# Editing a minibinder against a Flavobacteriales amidase

The starting design is a 64-residue minibinder with three strands and a helix, and it has no reliably predicted position on its target, an N-acetylmuramoyl-L-alanine amidase from Flavobacteriales. All structures and outcomes here come from computer predictions of the interface, not from measurement.

Target: MKIHTGLSLKDHQYYKTEHPKKIIVLHHTVSGESVEGDVNWWSSTPERVATAFIIDRETGIYQLFNEKYWANHLGISAQTLKTFGSEVTNKRLNEISIGIEIDSWGGLIQKNGRWFSVTGKEIPLKNVQLYPKGYRGFFGFEKYTPKQIANLHELLLHLSAKWNIALNYHENIFEANAQALKGTWGVWSHVSYRPDKSDCHPQPELIAMLKSLLVKT

Starting design: MRLLGSQIIDLADKEHLEQVLARILPSKPSWIKGVEVKFEVFRDPDGREMLRIRFIDVDDPESR

Each candidate is built on the current lead, initially the starting design, and compared with it. Residues belong to the binder unless marked as the target's.

## The strands and loops

What does Ser6Tyr + Asp10Ser + Asp57Gln do?

Result: Predicted affinity is lower. The first and third strands each lose an acid, but neither design settles on the target, so contacts cannot explain the drop.

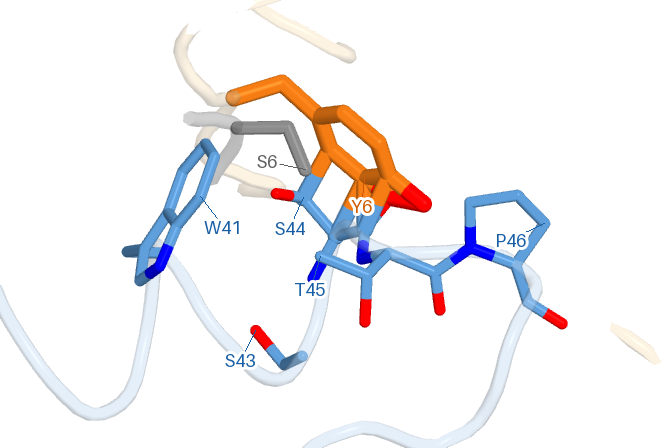
Ser6Tyr near target Trp41 and Thr45, with the old binder overlaid on the new pose, the old side chain gray, the new one orange and target residues blue. Only one of the repeated predictions is pictured each time, with dashes for its possible hydrogen bonds; a bond that most other predictions lack is treated as absent in the text.

How does Glu15Thr + Lys33Arg + Gly34Leu fare?

Result: A weaker binder is expected. These helix and loop edits leave the placement uncertain.

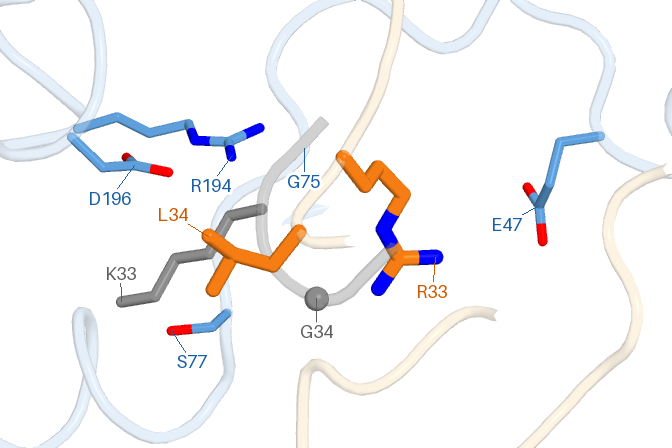
Lys33Arg and Gly34Leu near target Glu47, Ser77 and Asp196, with the old binder overlaid on the new pose.

What about Leu4Lys + Asp46Met + Asp59Phe?

Result: Predicted affinity falls. Adding a charge to the first strand and making two loop acids hydrophobic yields no dependable pose.

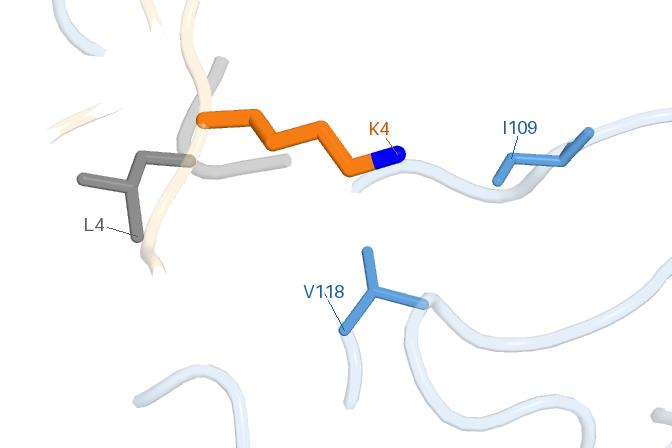
Leu4Lys near target Ile109 and Val118, with the old binder overlaid on the new pose.

What follows from Leu4Val + Gln7Met + Trp31Tyr?

Result: Predicted affinity is higher, and this becomes the current lead. A defined pose appears, with first-strand Val4 against target Ile109, Met7 against target Phe138, and loop residue Tyr31 against target Thr119. Nonpolar side chains plausibly suit this largely hydrophobic patch, though no single edit can be credited.

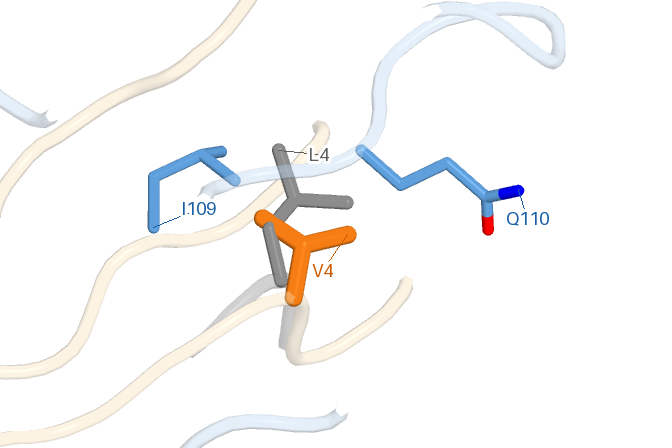
Leu4Val beside target Ile109 and Gln110.

## The helix and the charged positions

How does Ile9Leu + Asp13Glu + Arg23Leu compare?

Result: This is expected to be a much weaker binder, and its pose becomes uncertain. In the current lead, Ile9 grazes target Asp196, loop residue Asp13 forms salt bridges with target Arg194 and Lys197, and helix residue Arg23 pairs with target Asp38 while resting on target Trp41. Leucine cannot form that ion pair, and the longer glutamate may misplace its charge.

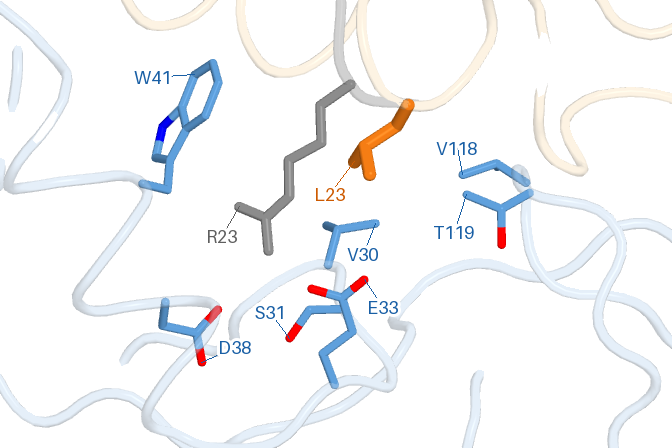
Arg23Leu near target Asp38 and Trp41, overlaid on the earlier pose.

What happens with Leu3Ile + Ile9Val + Asp57Gln?

Result: Predicted affinity drops sharply. Leu3 and Ile9 only brush the target, whereas third-strand Asp57 forms a salt bridge with target Lys111. Neutral glutamine gives that up, which may be why no clear pose remains.

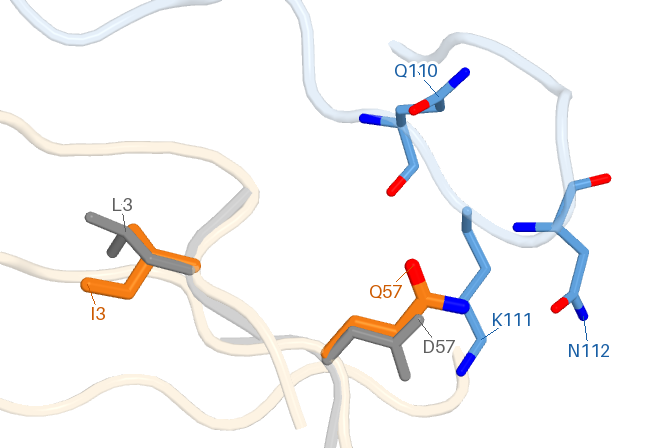
Asp57Gln and Leu3Ile with target Gln110, Lys111 and Asn112, overlaid on the earlier pose.

Where does Glu15Gln + Ile24Met + Arg48Glu lead?

Result: Predicted affinity is far lower, with no settled placement. All three original residues make contacts: Glu15 with target Val49, Ile24 with target Val118, and Arg48 with target Gln79 and, by a hydrogen bond, target Thr80. Glutamate lacks arginine's reach and hydrogen-bond donors, one possible cause.

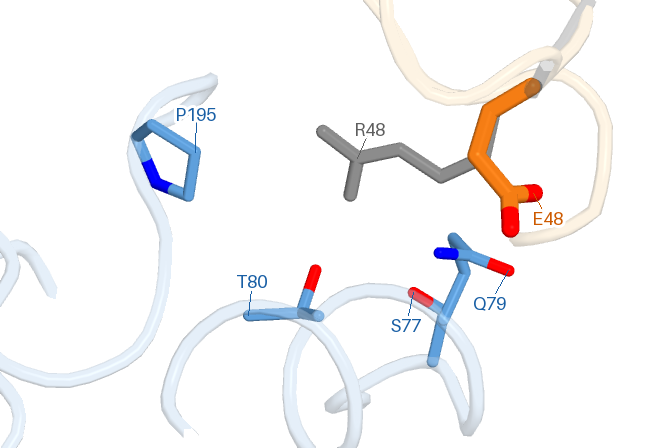
Arg48Glu near target Gln79 and Thr80, overlaid on the earlier pose.

What is the effect of Asp10Glu + Glu18Lys + Arg23Glu?

Result: A much weaker binder is expected, and the pose is lost. Asp10 and Glu18 make only glancing contacts, but Glu23 would put an acid beside target Asp38. Both this candidate and the one carrying Leu23 remove Arg23's salt bridge, suggesting that the positive charge matters.

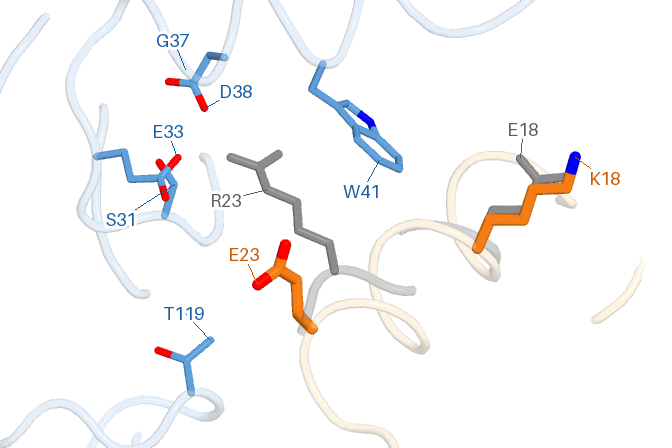
Arg23Glu and Glu18Lys near target Glu33, Asp38 and Trp41, overlaid on the earlier pose.

And Gln19Arg + Lys33Pro + Phe55Tyr?

Result: Predicted affinity rises, making this the current lead. On the helix, Arg19 keeps glutamine's contact with target Trp41 and takes up a salt bridge with target Asp38. Tyr55 retains phenylalanine's packing against target Ile109 and Val118 and adds a hydrogen bond to the latter's backbone. Pro33, like the lysine, only skims target Lys111, while Met50 gains contact with target Asp196. Adding polar bonds while preserving packing probably helps.

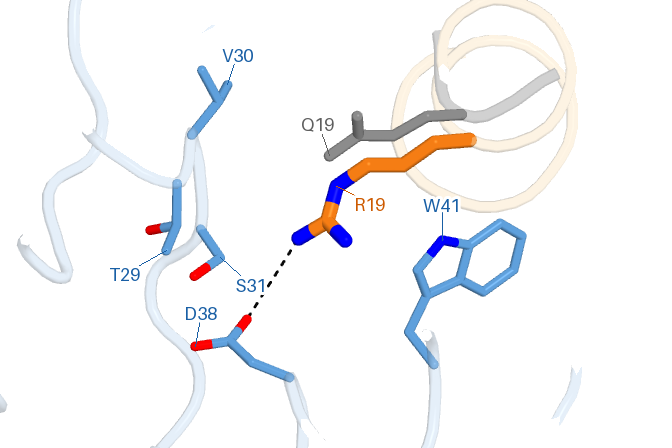
Gln19Arg beside target Asp38 and Trp41.

## The first strand and its surroundings

What does Gly5Ala do alone?

Result: Predicted affinity is much lower. Gly5 lies in light contact with target Ile109, Gly137 and Phe138, and one added methyl group leaves the pose unresolved. The strand may sit best with no side chain here.

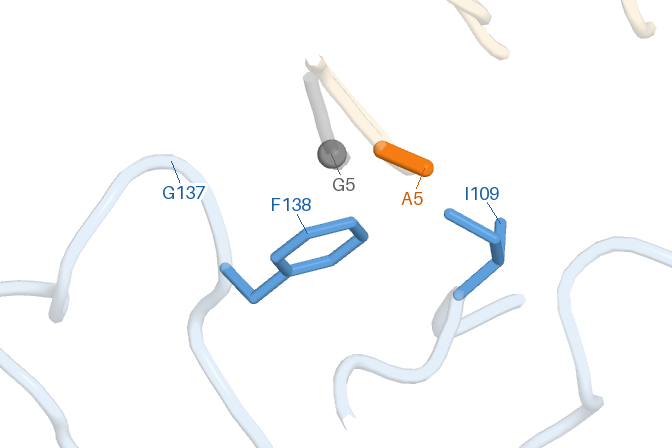
Gly5Ala near target Ile109, Gly137 and Phe138, overlaid on the earlier pose.

What about Met1Gly + Gly5Ala + Ala12Arg?

Result: This is expected to bind far more weakly. Ala5 does fit against target Ile109 and Phe138, Gly1 stays free and Arg12 grazes target Ser77. Elsewhere, Arg23 trades target Trp41 for a hydrogen bond to target Val30's backbone, Ile24 leaves target Val118, and Asp46 leaves target Thr83. Accommodating alanine may shift the binder.

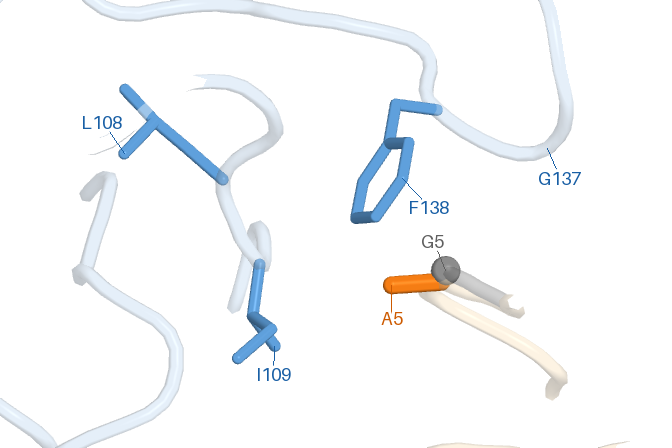
Gly5Ala beside target Ile109, Gly137 and Phe138.

How does Met7Glu + Ile24Leu + Met50Lys fare?

Result: Predicted affinity falls steeply, and the placement becomes unreliable. In the current lead, Met7 lies against target Val118 and Phe138, Ile24 against target Val118 and Thr119, and Met50 against target Asp196. Burying glutamate among hydrophobic side chains is probably costly, though the other edits may contribute.

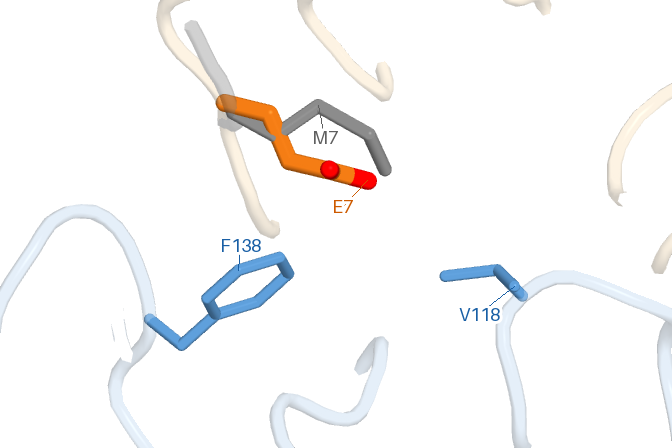
Met7Glu beside target Val118 and Phe138.

## The loops and the helix face

What does Ser27Ala do alone?

Result: A far weaker binder is expected. Loop residue Ser27 touches target Thr119, and removing its hydroxyl leaves no trustworthy pose. That one contact does little to explain so large a drop.

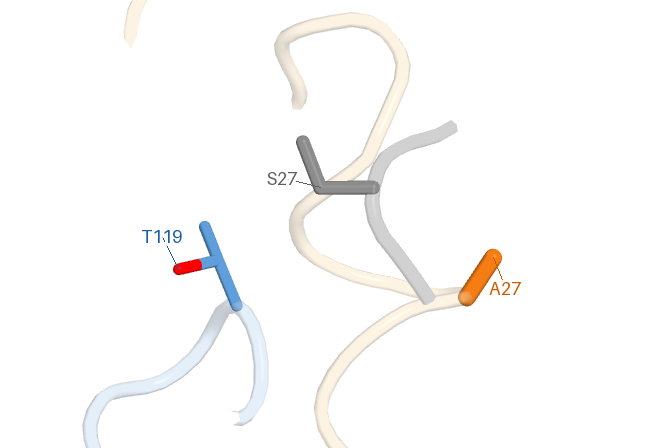
Ser27Ala near target Thr119, overlaid on the earlier pose.

What comes of Val4Thr + Arg19Leu + Arg23Ile?

Result: Predicted affinity is far lower, with no firm pose. Threonine makes the contact with target Ile109 more polar. The helix loses both arginines that rest on target Trp41, along with Arg19's salt bridge to target Asp38. Hydrophobic bulk seems a poor substitute beside this acid.

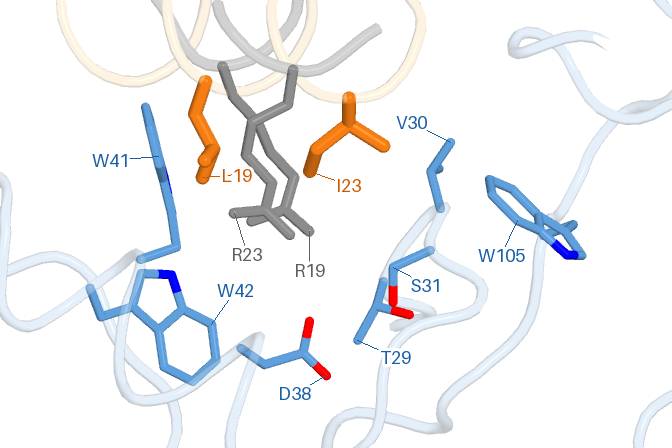
Arg23Ile and Arg19Leu near target Asp38 and Trp41, overlaid on the earlier pose.

How does Leu25Ser + Ser27Ala + Asp60Leu compare?

Result: This is expected to be a stronger binder and becomes the current lead. None of the three new loop residues holds a lasting contact, and position 27 lets go of target Thr119. Arg23 exchanges target Trp41 for a hydrogen bond to target Val30's backbone. The contacts do not clearly explain the gain, but the effect of Ser27Ala evidently depends on its accompanying edits.

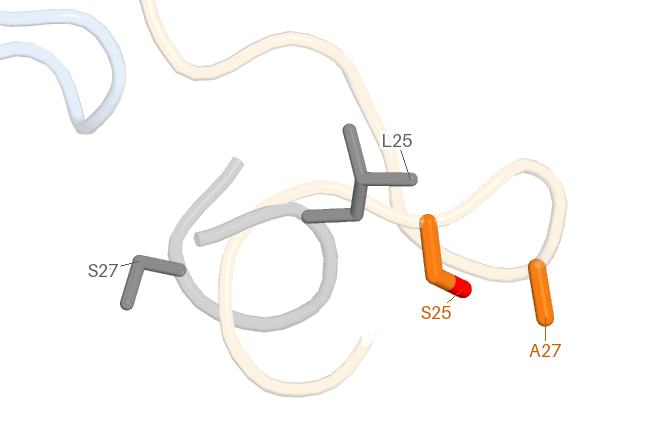
Ser27Ala and Leu25Ser, with the old binder overlaid on the new pose and no target residue close enough to draw.

What happens with Gly5Ala + Ala12Arg + Leu21Ala?

Result: Predicted affinity declines. Ala5 meets target Phe138, while positions 12 and 21 make no steady contact. Arg23 gains target Thr119, but Val4 loses target Ile109, Met7 loses target Val118 and Ala22 loses target Trp41. Alanine again may be displacing the binder.

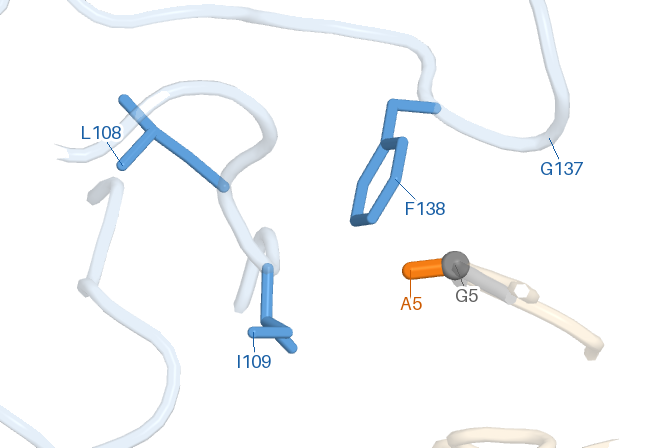
Gly5Ala beside target Ile109, Gly137 and Phe138.

What does Pro45Gly do?

Result: Predicted affinity is higher, and the edit is kept. Neither residue steadily touches the target. A more flexible loop might help nearby Asp46 and Arg48 settle, but the contacts show no cause.

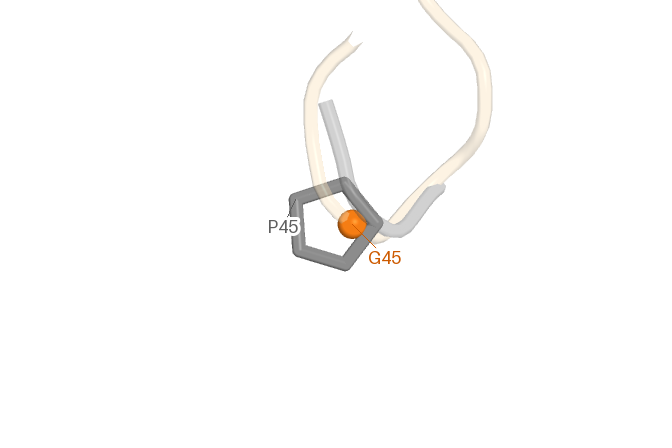
Pro45Gly, with no target residue close enough to draw.

## What this target wants

The best design overall carries Leu4Val + Gln7Met + Gln19Arg + Leu25Ser + Ser27Ala + Trp31Tyr + Lys33Pro + Pro45Gly + Phe55Tyr + Asp60Leu. Its interface is confidently modelled, and its predicted affinity is far higher than the starting design's.

Final design: MRLVGSMIIDLADKEHLERVLARISPAKPSYIPGVEVKFEVFRDGDGREMLRIRYIDVDLPESR

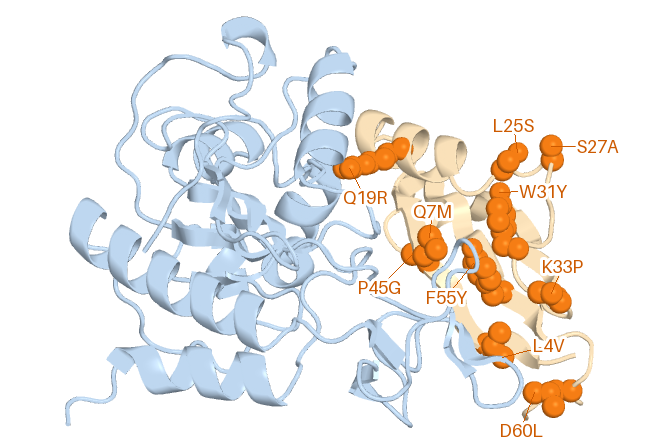
The whole final complex, with the target pale blue, the binder pale orange and side chains that differ from the start as orange spheres.

The predictions favor nonpolar packing on target Ile109, Phe116, Val118 and Phe138, supplied by Val4, Met7, Ile24, Ile32 and Tyr55, whose hydroxyl also reaches the target backbone. Tyr31 covers target Thr119. Glycine is preferred at position 5, next to Ser6's backbone hydrogen bond with target Gly137, and at loop position 45.

Around this patch, they favor complementary charges. Arg19 lies on target Trp41 and pairs with target Glu33 and Asp38, while Arg23 also pairs with target Glu33. Asp13 meets target Arg194, and Asp57 and Asp59 meet target Lys111. Hydrogen bonds link Glu15, His16, Asp46 and Arg48 to target Trp41, Lys197, Thr83 and Thr80, respectively.

The predictions argue against alanine at position 5, a charge at 7, and losing the charged residues at 19, 23, 48 or 57, although only the first was tested alone.